# Fitting a helical minibinder to a DUF1643 protein

The site on this DUF1643 domain-containing protein, from the Terrabacteria group, posed a mixed chemical problem. Methionine, leucine and isoleucine side chains lay among basic residues and exposed backbone, so a binder had to cover greasy surface while satisfying polar groups. All structures and effects on binding described here were computed, not measured.

Target: MKSSAEIDETGKYRYSLIREWRTRQYLTLLQLPDIMDRACFIMLNPSTADARQDDPTIRRCISLAKAWGCGGIEVVNLFAYRATDPRELLRAADPVGPENDKHIVRAAMGCQWVVAAWGTRGAFKGRDKQVIQLIQEIRKPLYCVGLTKDGHPRHPLYARRVPEPILFCQEVSCSYGNAT

Starting 71-residue binder: MLSKKEIRKLTNIIYYLLYRVLRSDSREEKKFLLDQIDIIVKKIKKSSVNHLEFNGAEKFYKEVVADFKKQ

The predicted pose of the binder on its target:
Amino acid sequence: MKSSAEIDETGKYRYSLIREWRTRQYLTLLQLPDIMDRACFIMLNPSTADARQDDPTIRRCISLAKAWGCGGIEVVNLFAYRATDPRELLRAADPVGPENDKHIVRAAMGCQWVVAAWGTRGAFKGRDKQVIQLIQEIRKPLYCVGLTKDGHPRHPLYARRVPEPILFCQEVSCSYGNAT
Amino acid sequence: MLSKKEIRKLTNIIYYLLYRVLRSDSREEKKFLLDQIDIIVKKIKKSSVNHLEFNGAEKFYKEVVADFKKQ
Repeated sequence: MKSSAEIDETGKYRYSLIREWRTRQYLTLLQLPDIMDRACFIMLNPSTADARQDDPTIRRCISLAKAWGCGGIEVVNLFAYRATDPRELLRAADPVGPENDKHIVRAAMGCQWVVAAWGTRGAFKGRDKQVIQLIQEIRKPLYCVGLTKDGHPRHPLYARRVPEPILFCQEVSCSYGNAT
Repeated sequence: MLSKKEIRKLTNIIYYLLYRVLRSDSREEKKFLLDQIDIIVKKIKKSSVNHLEFNGAEKFYKEVVADFKKQ
């Protein structure tokens, strides 16, 4: 299994985490990697609680992606700031991180599924809507694994197993937040 | 006739190539990549299958081409 993460020089931000269990098989005549095999999960923020790679949330994302027939996952976040307690995002000077939008767009353009999974706290500073706009600008549909009672895309630990991701926002328009 | 899975694979390749276009500083490289995308787009359209992910990719591709022509 390939494992990697993009952490900044200060250690305060994690922009990306990748897990792959299937070797990419096909290079085109252009020597392009076959990255269609990943599911991208957009969650709230990375934890600092431990440096273990076997985080229960990550294991759940892997389980979901395997059920969908993917060979890997990439995790990006609304806020790249590493915090075990999400309330620390309220006190961080820059909870998003200066490179975070770049990593979100890169991951979205390189993955088969783009899955919103940030929960109710994703609305902090309107960040959820900012990221939805990034995905809409590249005309890519945004999926989820379920909705909370109030219509937020559910965190992976609280999702039921589904055979495929559920359409959350279409590339043209998104009703998320309009009815809430 | 392309299957849904084949269209999804080709659509993912379109997005990867589009990402390469957006990051390139070379007009020649951009043109080459856009030409490769055009080949893929035409192959999918020949199958006459309506596919949500491809429809978005084609729309974004056309926007990138329009921006390229303005340079």

In the starting model, the binder's first helix ran past target L32, M36, M109 and Q112, while its third lay along the target stretch from I138 to Y143. Every replacement was made in the binder, and each round began from the best design so far.

## Round 1

With Y15R, K59Y and E63I, the binder was predicted to bind far less readily. Y15 had rested against target M109, I138 and K140 and hydrogen-bonded to the backbone there, while K59 leaned on target R139 and E63 formed a salt bridge with it. The variant had no reliable placement. Adding positive charge and removing an acid probably suited this basic patch poorly.

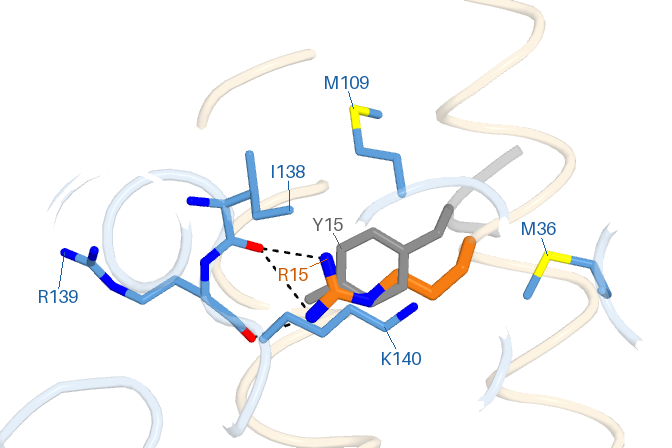
Y15R near target M109, I138, R139 and K140, with the old side chain gray, the new one orange and target residues blue. Here and below, any dashes link polar atoms that lie close in one sampled model; the description keeps to bonds found in a majority of the models.

## Round 2

In the A57G, E63K variant, the predicted hold on the target was weaker. Position 57 only grazed target R139 either way, but K63 lost the salt bridge and found no lasting partner. Charge reversal beside an arginine was the likelier cause, although glycine can also loosen a helix.

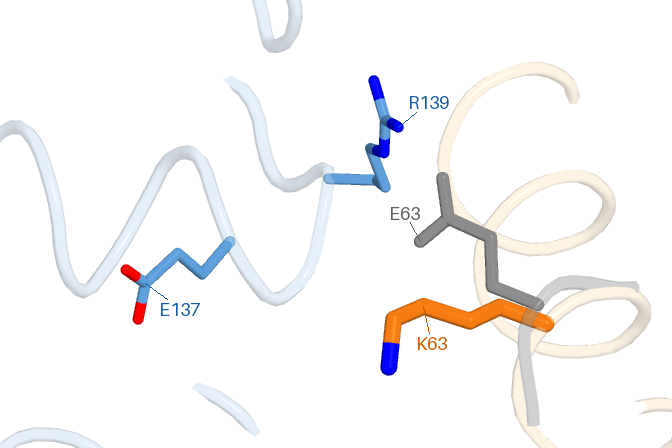
E63K beside target E137 and R139.

## Round 3

The expected effect of L18V, Y19R and F60W on affinity was strongly detrimental. L18 had only brushed target M109, whereas Y19 had covered target R106 and M109, and F60 target I138 and R139. The variant could not be placed with confidence, leaving repulsion from R106 or crowding by tryptophan as conjectures.

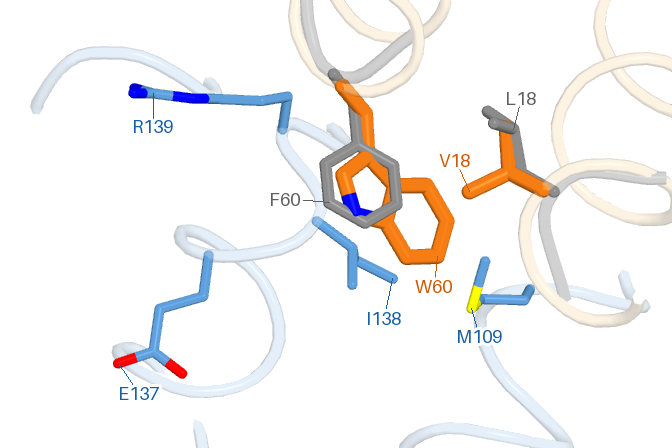
F60W and L18V laid onto the earlier pose, near target M109, I138 and R139.

## Round 4

The binder was changed by N12T and K59L, and predicted binding improved. T12 kept asparagine's contact with target M36 and added C111 and Q112. L59 still met target R139, now without a like charge. Elsewhere, binder Y16 gained a main-chain hydrogen bond to target M109, and binder E53 a salt bridge to target K140. Either replacement could have helped, and both were carried forward.

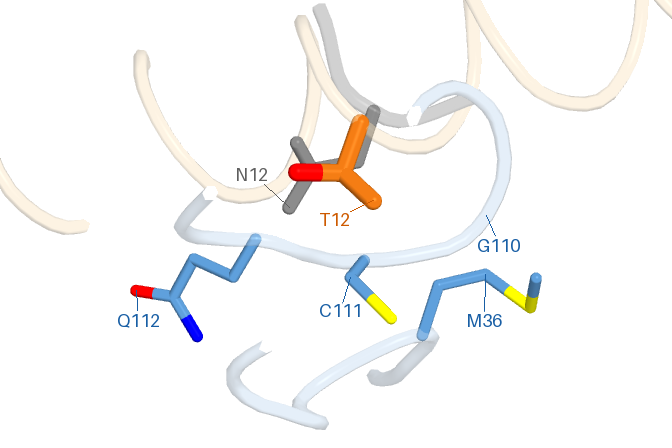
N12T among target M36, G110, C111 and Q112.

## Round 5

Upon R8E and R23K, the complex was predicted to form far less readily. R8 had lain against target Q112 and W113, but glutamate scarcely reached Q112, and binder T12 lost its recent contacts. Neither residue at position 23 engaged the target consistently, which pointed to the loss of the long arginine at 8.

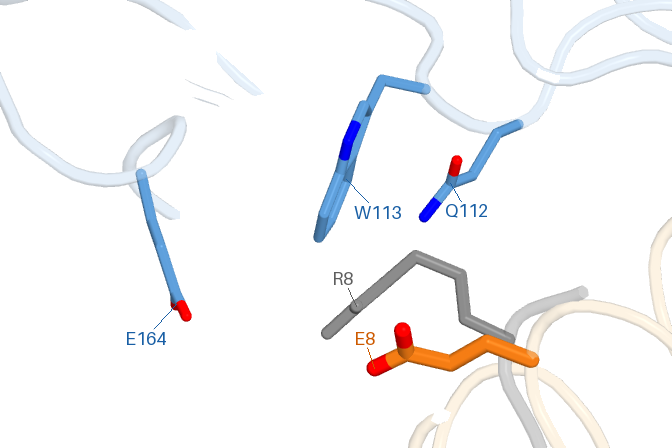
R8E near target Q112, W113 and E164.

## Round 6

Given N50D, E53D and F60L, the binder was predicted to bind more readily. D53 gave up the salt bridge to target K140 but kept the hydrogen bond to Y143, and now nestled against that residue as well as P141. L60 retained target I138 and R139 while releasing M109, and position 50 stayed off the interface. Binder I13 gained target L32, and binder Y15 a hydrogen bond to the target's K140 backbone. Shorter side chains may have let the helices settle closer. All three replacements were kept.

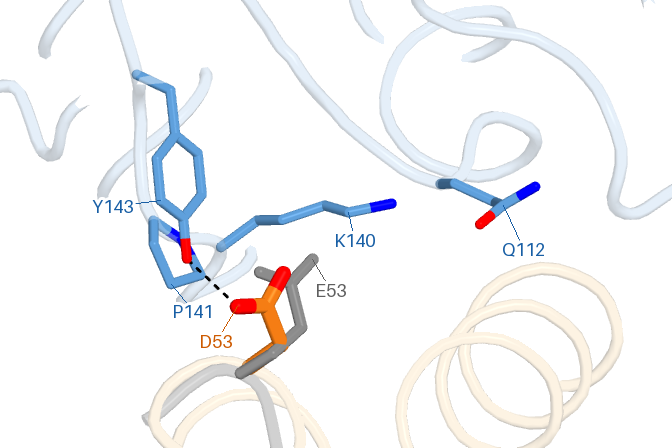
E53D beside target K140, P141 and Y143.

## Round 7

In the Y16N, L60F variant, the modelled hold was much weaker. N16 kept target I35 but lost L32 and the main-chain bond to M109, while F60 met only target R139. Since phenylalanine had served at 60 before, losing the tyrosine's broad nonpolar face seemed the larger cost.

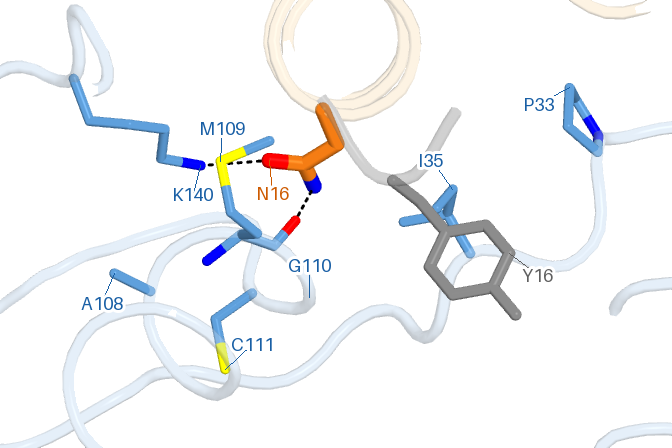
Y16N near target P33, I35 and M109.

## Round 8

For I13D with Y15W, the expected effect on affinity was severely detrimental. I13 had sat against target L32 and M36, poor company for a carboxylate, and tryptophan lacked the hydroxyl that Y15 could offer the target backbone. No dependable pose emerged to separate these explanations.

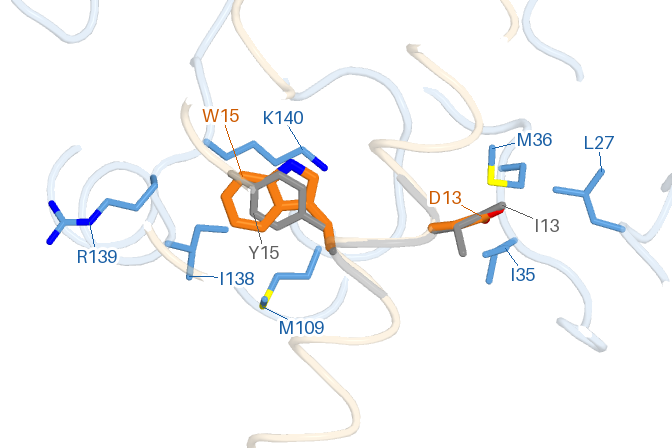
Y15W and I13D laid onto the earlier pose, near target M36, M109, I138 and K140.

## Round 9

Y16I, L52N and L60H together impaired predicted binding. I16 lost target L32 and I35 and only skimmed M109 and G110, so hydrophobicity alone apparently could not substitute for tyrosine. N52 loosened leucine's contact with target P141 and L167, a nonpolar pair ill suited to an amide. H60 retained target I138 and R139.

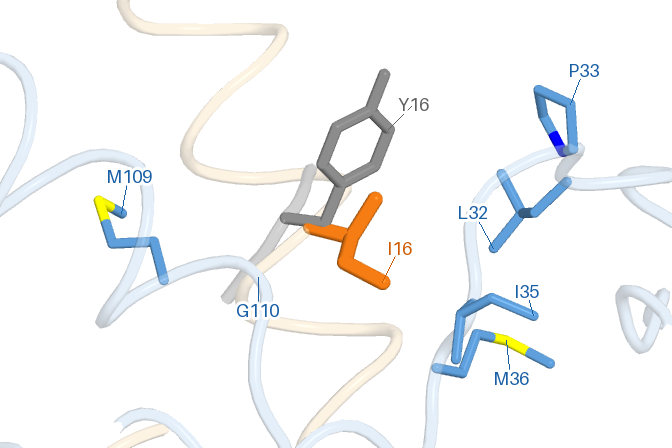
Y16I near target L32, I35, M109 and G110.

## Round 10

Upon T12Q and L60V, the modelled complex formed much less readily. Yet Q12 added hydrogen bonds to target K140 and the backbone of M109 and C111, and V60 kept leucine's partners. Binder R8 and Y15, however, lost their bonds to the target backbone at Q112 and K140, respectively. The longer glutamine may have made its bonds by displacing its neighbours.

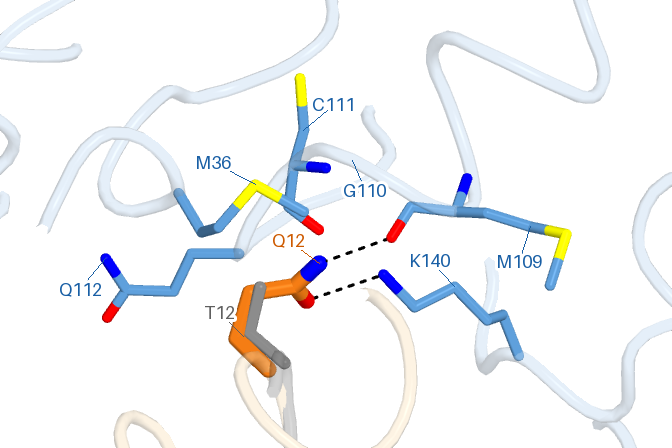
T12Q among target M36, M109, C111, Q112 and K140.

## Round 11

Carrying R8K and E63L, the binder was expected to bind far less readily. R8 had contacted target Q112 and W113 and hydrogen-bonded to the Q112 backbone, while E63 had paired with target R139. The variant's position was too uncertain to interpret, but leucine could not have supplied that salt bridge.

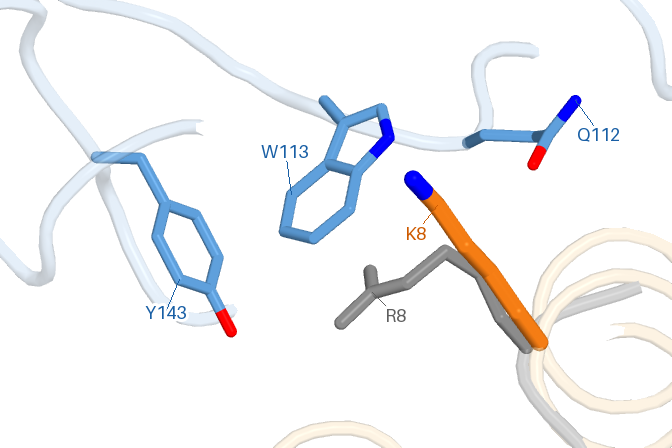
R8K laid onto the earlier pose, near target Q112, W113 and Y143.

## Round 12

In the Y15K, D53N variant, the predicted hold was far weaker, and no convincing binding mode remained. Lysine removed the ring that had lain between target M109 and K140, and asparagine neutralised the binder's partner for target Y143. Both made the binder more positive, plausibly a liability here.

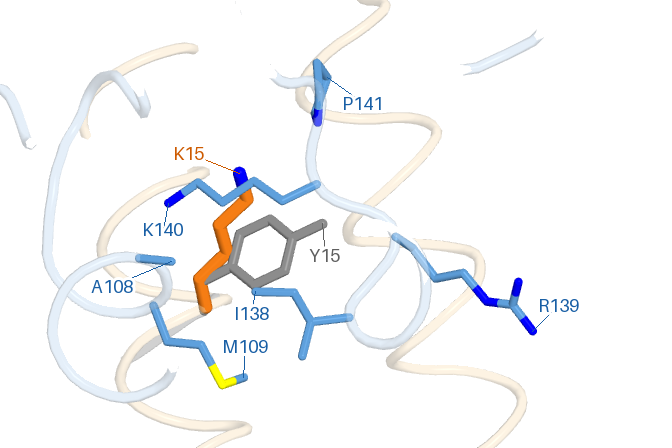
Y15K laid onto the earlier pose, near target M109, I138, R139 and K140.

## Round 13

The computed effect of R8K, K9R and Y16H on affinity was strongly detrimental. K8 reproduced arginine's contacts, and position 9 lost only a glancing touch on target Q112. H16 met target L32 and P33 but lost I35 and the main-chain bond to M109, suggesting that a smaller, more polar ring seated the helix less well.

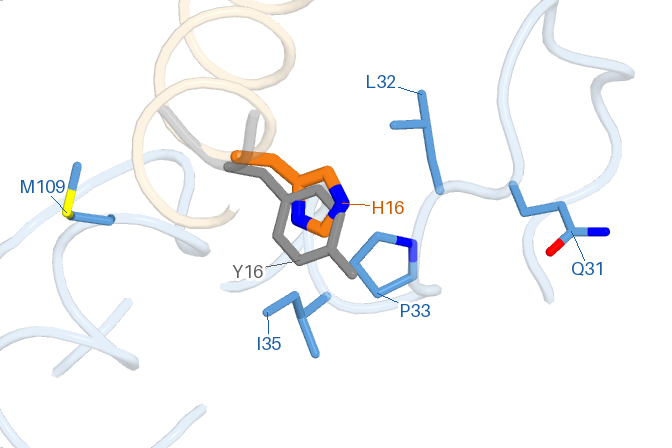
H16 from the Y16H replacement, near target L32, P33, I35 and M109.

## Round 14

The binder was changed by K9L, I13Q and Y19Q, and predicted binding suffered. L9 remained peripheral, and Q19 kept tyrosine's partners, target R106 and M109. Q13 exchanged isoleucine's firm contact with target L32 and M36 for faint ones around L32, again suggesting that this patch preferred hydrocarbon.

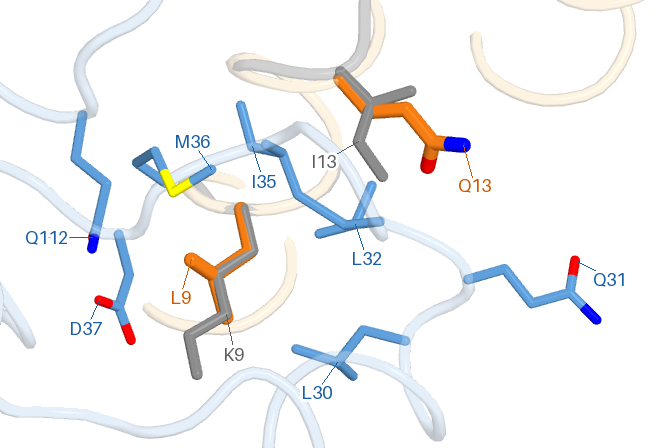
I13Q and K9L near target L32, I35, M36 and Q112.

## Round 15

Upon I13L, L18M and L59A, the complex was predicted to form about as readily. L13 held target L32, and binder Y16 picked up the M36 contact it dropped. M18, like leucine, only brushed target M109, and A59 largely withdrew from target R139. These positions seemed tolerant of nonpolar exchanges, but the best design so far stood.

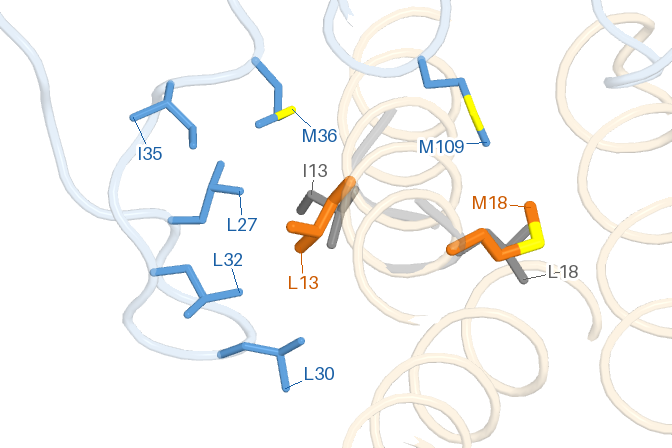
I13L and L18M near target L32, M36 and M109.

## Round 16

With Y15W and Y16Q, the binder was predicted to bind much less readily. W15 covered target M109 and I138 through K140 but made none of tyrosine's backbone hydrogen bonds. Q16 bonded to the target's G110 backbone while abandoning L32 and I35. Each had seemingly kept only part of a tyrosine's dual role.

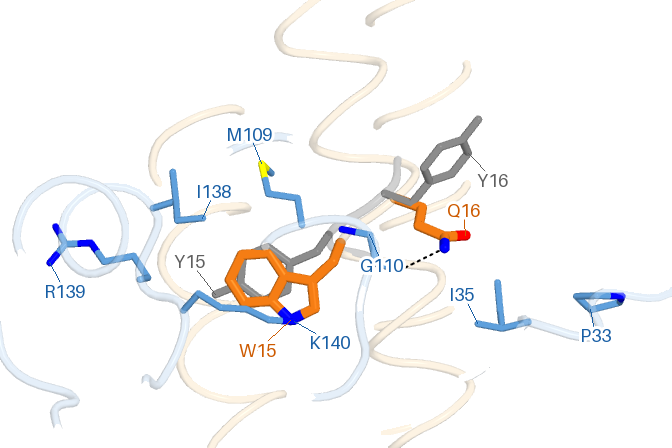
Y15W and Y16Q near target I35, M109, G110, I138 and K140.

## Round 17

In the D53S, L59K, L60F variant, the expected hold was far weaker. S53 lost the hydrogen bond to target Y143 and scarcely reached P141. K59 gained a salt bridge to target E171, and F60 regained target M109. Both had appeared in the starting binder, so the short serine was the leading suspect.

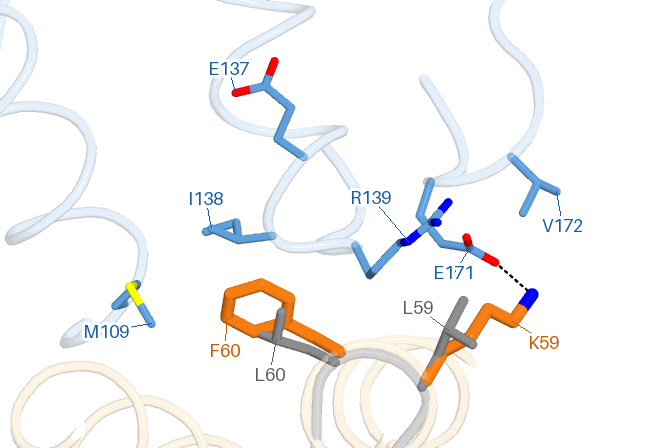
L60F and L59K near target M109, I138, R139 and E171.

## Round 18

The predicted effect of L10K and I13R on affinity was severely detrimental, and the variant found no credible placement. L10 had made no lasting target contact, though it may have supported the binder's fold. Arginine at 13, like aspartate earlier, put charge where isoleucine had met target L32 and M36.

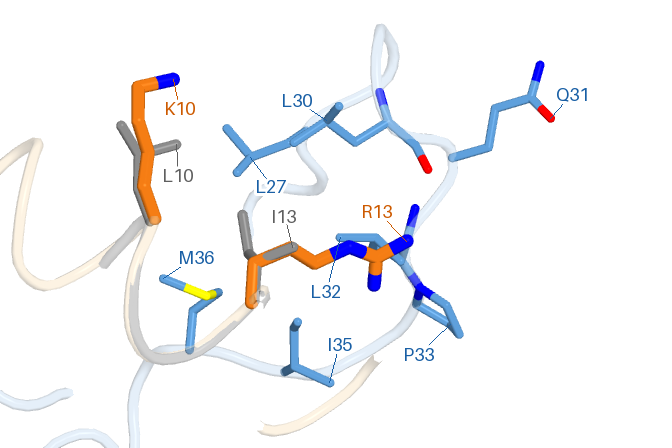
I13R and L10K laid onto the earlier pose, near target L32, I35 and M36.

## What this target wanted

The best design came from round 6 and carried N12T, N50D, E53D, K59L and F60L. Its interface was confidently modelled, and it was predicted to bind far better than the start.

Final binder: MLSKKEIRKLTTIIYYLLYRVLRSDSREEKKFLLDQIDIIVKKIKKSSVDHLDFNGAELLYKEVVADFKKQ

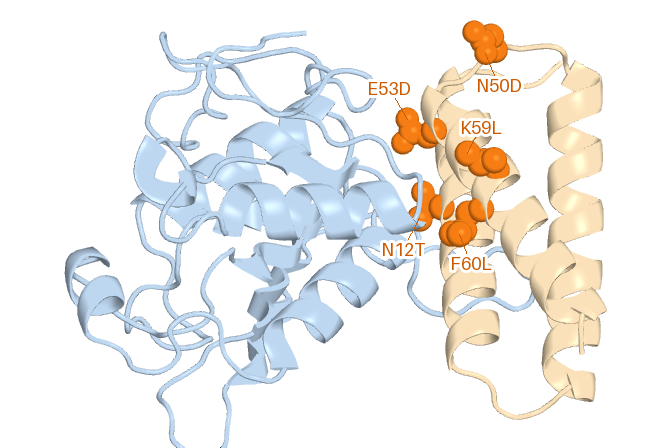
The final complex, with the target pale blue, the binder pale orange and side chains that differ from the start as orange spheres.

Because replacements came in groups, individual preferences remained inferences. On the binder's first helix, the predictions favored tyrosine at 15, for target M109 and the backbone from I138 to K140, and at 16, for target L32 and I35. They favored a long basic residue at 8 against target Q112 and W113, compact threonine at 12, and an aliphatic residue at 13 against target L32. Binder Y19 covered target R106 and M109.

On the third helix, they favored leucine at 52 against target P141 and L167, an acid at 53 for target Y143, leucine at 60 against target I138, and glutamate at 63 for target R139, with a nonpolar residue nearby at 59.

The predictions argued against replacing either central tyrosine, putting polar or charged groups at 13, adding positive charge near the target's basic residues, and gaining new hydrogen bonds at the expense of established ones.